Scientist: The target is the protein with UniProt accession A8XHQ1, with this sequence: MVQIWQMEPYPCGDPRLPHHLFPPKKITPDELSKRTGTLYWKLDTLDQVALAKRLTTLKLEHNFKKEDIFTLDAETTANFDDKIEELFEESSVPFEQARMIIEGSAYYDVEDKNGQWVRIFCEYGDLILIPSNTCFRFTTTPKNFVKMRRFYKEEEGN

The starting minibinder is: SKTYRIEIRIEFDSPLEALEKAELFLIKLAEIAREHGLTIRVEIRETEDGKIEIRFEIEGLSPEEAREIAELIREYFPDAEVEIRKE

Backbone model:
């Protein structure tokens, strides 16, 4: 079961800590979708044919034409501290994007319609789709390691 | 050392079959990337004659990784255009 929680309003200190309310307020994938438009799936990585069909359908439905494999690893990533700091800055883009975790873990924070933030704990096999014009930010967990497939539309003028 | 780069270009008549085959290959590449520090980029576009072109760019390869991936390409895409470079 994916872990999603309401964030405290002004997280102090290390962004890679959980920053949940006290007591924690857990959120379901349905509530995540209703509040932020963000969609979640847990993919079956053991059935590669089914996985391929699921991802092919995703790419066709959302017109994703570009992708990469993105790695953040405190042991190997040049300028890791600067990069993690930059990636945690609030961001919004005029297109939808998807992320699938293939190793390690990360947090994706998304802002809802009332300006409140929810945190998604993304692990191996988790897939999220963030709608266009949704404010989000990204960090690792304290393990400082994630590999993911990132999916994009061809919206940049080519 | 990790200095090899592979570029792959493949054309297909059917978008659905093309994407499914490419995705099976990508799932395998993602497993390799989990164990190694590979950089992979993929682009899909429609050609002038209405076919679907998929391009893969794979960087950060050792000589052994480059050979392994070249064998995988031949298995999945016998007709692919493949360019291998040392950088």
């Amino acid at each position: 079961m994916v872990q999603i929680w309401q964030m405290e309003p002004y997280p102090c200190g290390d962004p890679r800590l959980p920053h949940h309310l006290f007591p924690p307020k857990k959120i379901t994938p349905d509530e995540l979708s209703k509040r932020t438009g963000t969609l979640y799936w847990k993919l079956d990585t053991l059935d590669q044919v089914a996985l391929a069909k699921r991802l092919t359908t995703l790419k066709l439905e959302h017109n994703f034409k570009k992708e990469d494999i993105f790695t953040l690893d405190a042991e190997t990533t040049a300028n890791f501290d600067d990069k993690i700091e930059e990636l945690f800055e609030e961001s919004s883009v005029p297109f939808e994007q998807a992320r699938m975790i293939i190793e390690g873990s990360a947090y994706y924070d998304v802002e809802d319609k009332n300006g409140q933030w929810v945190r998604i704990f993304c692990e191996y096999g988790d897939l999220i789709l963030i709608p266009s014009n949704t404010c989000f930010r990204f960090t690792t967990t304290p393990k400082n390691f994630v590999k993911m497939r990132r999916f994009y539309k061809e919206e940049e003028g080519n | 050392s990790k200095t090899y780069r592979i570029e792959i270009r493949i054309e297909f008549d059917s978008p659905l079959e093309a994407l499914e085959k490419a995705e099976l290959f990508l799932i395998k590449l993602a497993e390799i990337a989990r164990e190694h520090g590979l950089t992979i980029r993929v682009e899909i576009r429609e050609t002038e004659d209405g076919k679907i072109e998929i391009r893969f760019e794979i960087e950060g390869l050792s000589p052994e990784e480059a050979r392994e991936i070249a064998e995988l390409i031949r298995e999945y895409f016998p007709d692919a255009e493949v360019e291998i470079r040392k950088e």

Colleague: All structures and outcomes here are computed predictions, with no experiment to confirm them.

Scientist: Would V42D in the binder be a gain or a loss for binding?

Colleague: A large predicted loss, so the starting design remains the incumbent. V42, in strand 2, pairs its backbone with target E67 and rests against that residue. With aspartate, the binder cannot be placed reliably. A negative charge beside glutamate probably disrupts the pairing, and aspartate also suits strands less well than valine.

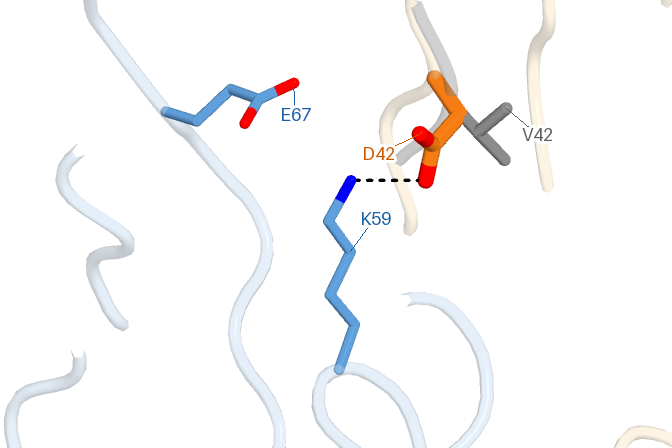
V42D near target K59 and E67, with the old binder overlaid on the new pose, the old side chain gray, the new one orange and target residues blue. These views use one predicted model apiece and draw its polar contacts as dashes; the description keeps to bonds found in a majority of the models.

Scientist: Do L61V and E65Q together raise, lower or preserve binding?

Colleague: They raise predicted binding, and both carry forward. Neither binder position, in strand 3 and helix 2 respectively, keeps a target contact before or after. Binder H36 loses a backbone hydrogen bond to target K147, so the contacts do not explain the gain.

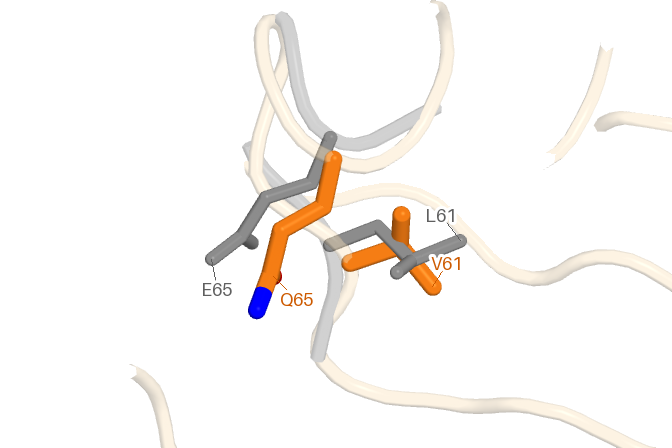
The binder replacements L61V and E65Q.

Scientist: How would you summarise the effect of T39K, P63E and Q65V?

Colleague: Greatly reduced binding is predicted, and the incumbent stays. Binder T39 in strand 2 and P63 and Q65 in helix 2 have no stable target contacts, yet replacing them leaves no dependable pose. They may disturb the binder's own structure, but no single replacement can be blamed.

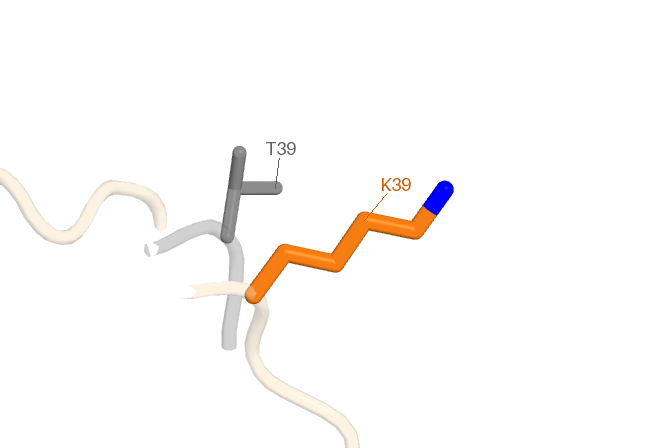
T39K, with the old binder overlaid on the new pose.

Scientist: Would E46V with P63E and Q65V be a gain or a loss?

Colleague: A predicted loss, so none is kept. Binder position 46, in strand 2, has no lasting target contact as either residue, and neither do the helix 2 positions. Binder R34 gains packing against target K147, which does not account for a decline.

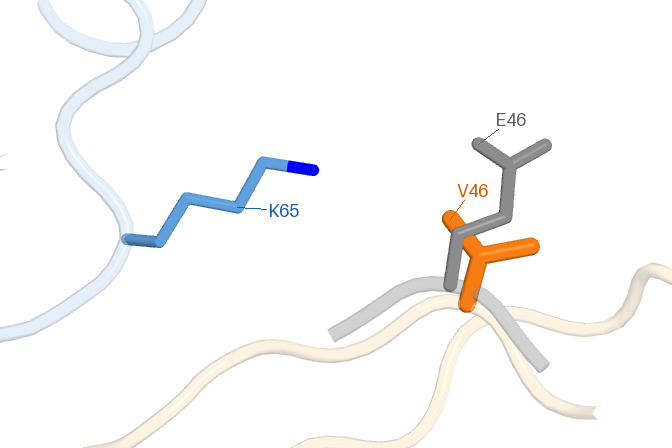
E46V, shown with target K65.

Scientist: Does R41Y with P63E and Q65V raise, lower or preserve binding?

Colleague: It lowers it in the prediction, and the incumbent stands. In strand 2, binder R41 only grazes target E67 and D68, whereas tyrosine lies against D68. That trades a positive charge near two acids for aromatic packing, but the accompanying replacements obscure what the trade is worth.

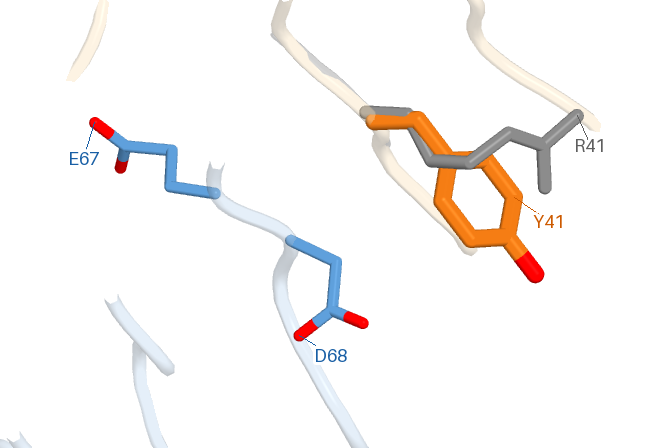
R41Y beside target E67 and D68.

Scientist: What is the consequence of P63E, Q65V and L72F?

Colleague: Much weaker predicted binding, so they are dropped. All three sit in binder helix 2, without persistent target contacts before or after. The bulkier phenylalanine might strain the binder's internal packing, though that is only an inference.

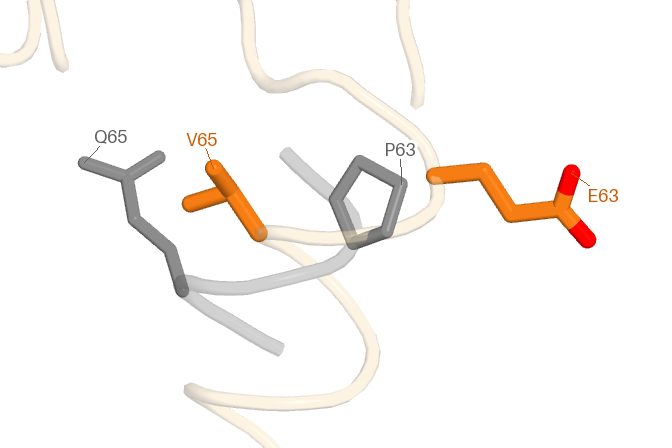
The binder replacements P63E and Q65V.

Scientist: Is A22V with P63E and Q65V a gain or a loss?

Colleague: A slight predicted loss, leaving the incumbent in place. Binder position 22 is in helix 1, and none of the three engages the target steadily in either form. Binder A33 gains contact with target I69, which leaves the dip unexplained.

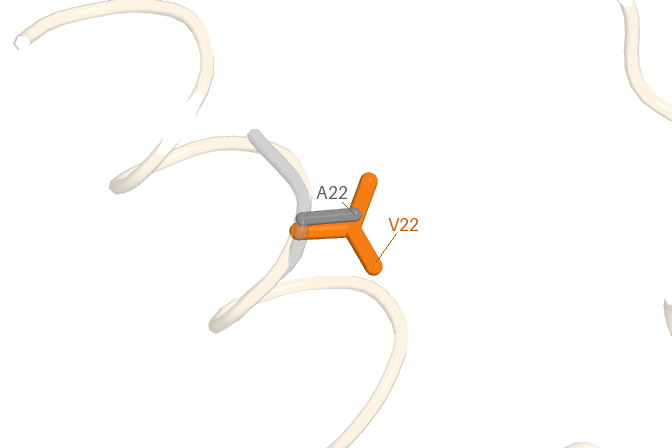
The binder replacement A22V.

Scientist: Do R41Y and F56W raise, lower or preserve binding?

Colleague: They are predicted to raise it, and both join the incumbent. Binder Y41 again settles against target D68, where arginine only brushes E67 and D68. Binder position 56, in strand 3, holds no target contact with either ring. The tyrosine's packing could help, or tryptophan could support the fold, but this trial cannot separate them.

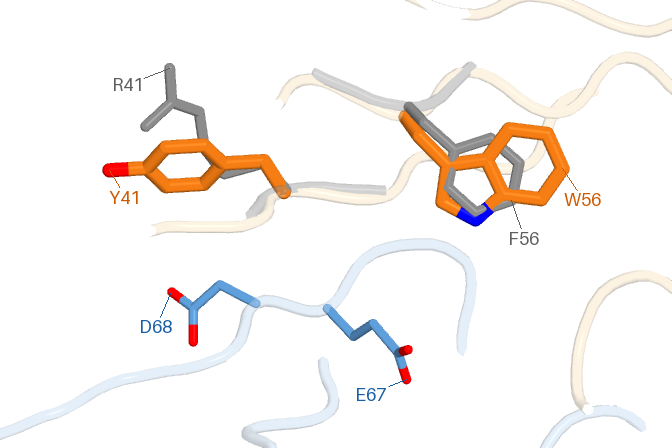
R41Y and F56W, shown with target E67 and D68.

Scientist: Summarise what Y41R, P63E and Q65V do to binding.

Colleague: Reduced binding is expected, so the incumbent keeps Y41. Restoring arginine gives up the packing against target D68, while the helix 2 positions remain uninvolved. Binder A33 loses its backbone hydrogen bond to target K147, although binder R34 now meets that lysine and binder E43 forms a salt bridge with target K66. Every variant carrying P63E with Q65V has declined, so arginine need not be the cause.

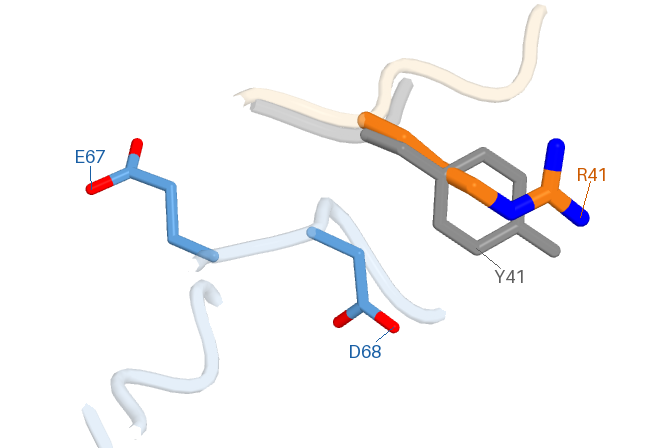
Y41R beside target E67 and D68.

Scientist: Would L26M, E46T and E81K be a gain or a loss?

Colleague: Neither one, by prediction, and they are not kept. In helix 1, binder L26 touches target E67 and R149, while methionine touches I69 and R149. Binder positions 46 and 81, in strands 2 and 4, have no regular target partner either way. Binder L24 gains contact with target A52 and binder Y41 loses target D68, so the changes may offset one another.

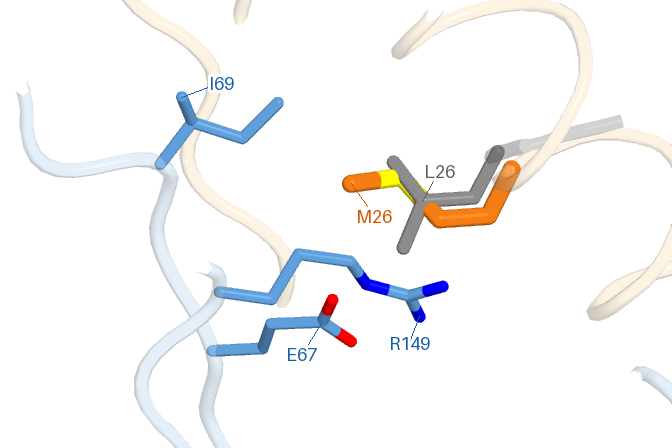
L26M among target E67, I69 and R149.

Scientist: Does L26M with D49N raise, lower or preserve binding?

Colleague: It raises predicted binding slightly, making this the incumbent. Binder M26 again exchanges target E67 for I69 and retains R149, and a flexible, nonpolar side chain plausibly suits isoleucine. Binder L24 again gains target A52, this time with the tyrosine's packing intact. Binder loop position 49 makes no sustained target contact before or after. Since the other L26M variant is neutral, methionine alone cannot take the credit.

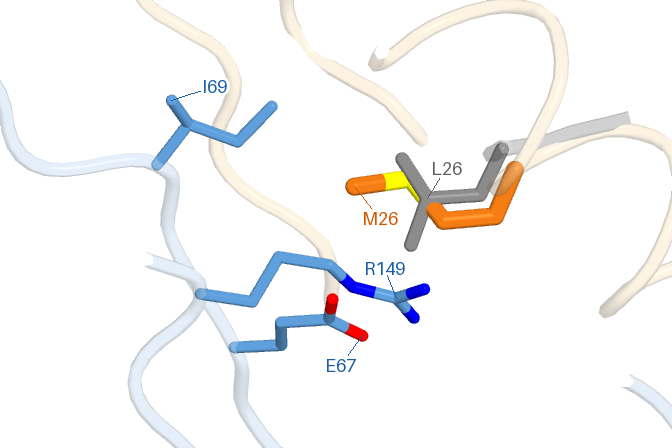
L26M, shown with target E67, I69 and R149.

Scientist: What is the consequence of L38I with Q65V?

Colleague: Essentially unaltered predicted binding, so the incumbent stays. Neither binder loop position 38 nor position 65 contacts the target consistently in either form. Binder A33 gains packing with target I69, and binder R34 both touches target I102 and hydrogen bonds to its backbone. Against that, binder L24 and Y41 lose target A52 and D68, and binder A33 loses its bond to target K147. The tolerance of Q65V here casts suspicion on P63E in the earlier losses, without isolating it.

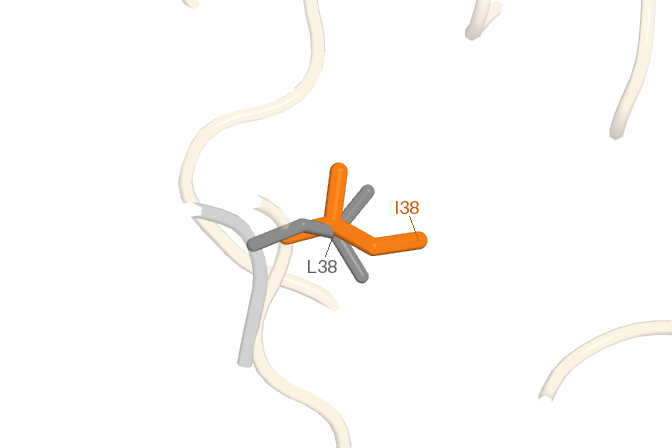
The binder replacement L38I.

Scientist: Would E46T alone be a gain or a loss?

Colleague: Neither is predicted, and E46 stays. This strand 2 position has no firm target contact as glutamate or threonine. Binder Y41 shifts from target D68 to K66, binder R34 gains packing and a hydrogen bond with target I102, and binder L24 loses target A52. These contacts seem able to rearrange at little cost.

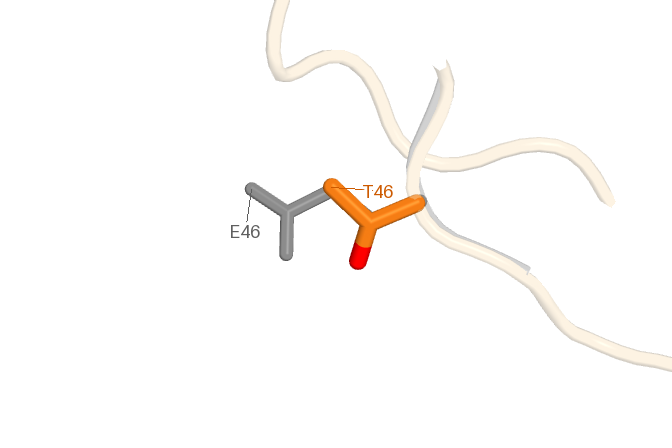
The binder replacement E46T.

Scientist: Do Y4W, A30V and Y41R raise, lower or preserve binding?

Colleague: They roughly preserve modelled binding, and the incumbent stands. In helix 1, binder A30 only skims target I69 and I102, while the larger valine presses against I102 and R149. Binder R41 gives up packing with target D68, and binder position 4, in strand 1, has no stable contact either way. Binder L24 gains target V49, binder R34 bonds to the backbone of target I102, and binder E31 loses its hydrogen bond to target Q48. Valine may compensate for the tyrosine, or neither may matter much.

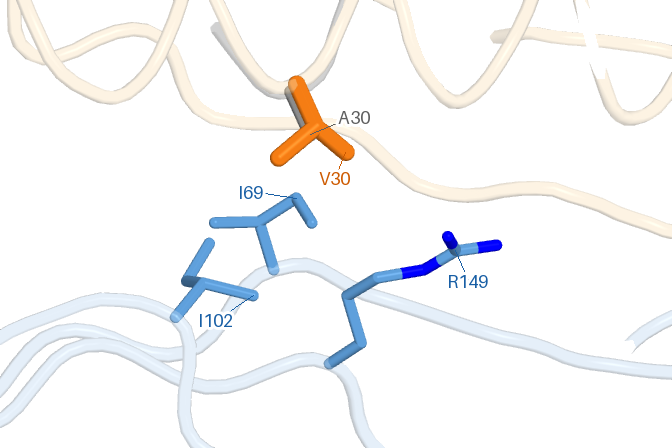
A30V among target I69, I102 and R149.

Scientist: Which design is best overall?

Colleague: The one carrying L26M, R41Y, D49N, F56W, L61V and E65Q. It has a confidently modelled interface and is predicted to bind far better than the start: SKTYRIEIRIEFDSPLEALEKAELFMIKLAEIAREHGLTIYVEIRETENGKIEIRWEIEGVSPEQAREIAELIREYFPDAEVEIRKE

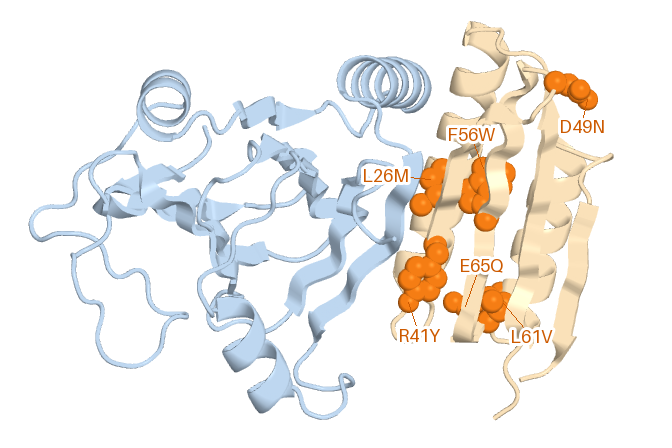
The final complex, with the target pale blue, the binder pale orange and side chains that differ from the start as orange spheres.

Scientist: What does this target want from a binder?

Colleague: The predictions favor a paired strand beside a helix. Binder I40, V42 and I44 make backbone hydrogen bonds and pack with target I69, E67 and K65 respectively, a role suited to branched, nonpolar side chains. Binder Y41 adds packing against target D68, though that contact appears dispensable.

Along helix 1, the favored design sets nonpolar L19 against target L60, L24 and I27 against the target patch around Q48 and A52, and M26 against target I69 and R149. Charges pair up too: binder E23 with target K59 and R149, and binder R34 with target E103. Binder K28 and E31 hydrogen bond to target Q48, and binder H36 to target D73. Most of these roles rest on modelled contacts alone.

The predictions disfavor aspartate at binder position 42 and the P63E and Q65V pair, especially alongside T39K or L72F. They also favor care at positions without target contacts, where replacements bring both gains and large losses.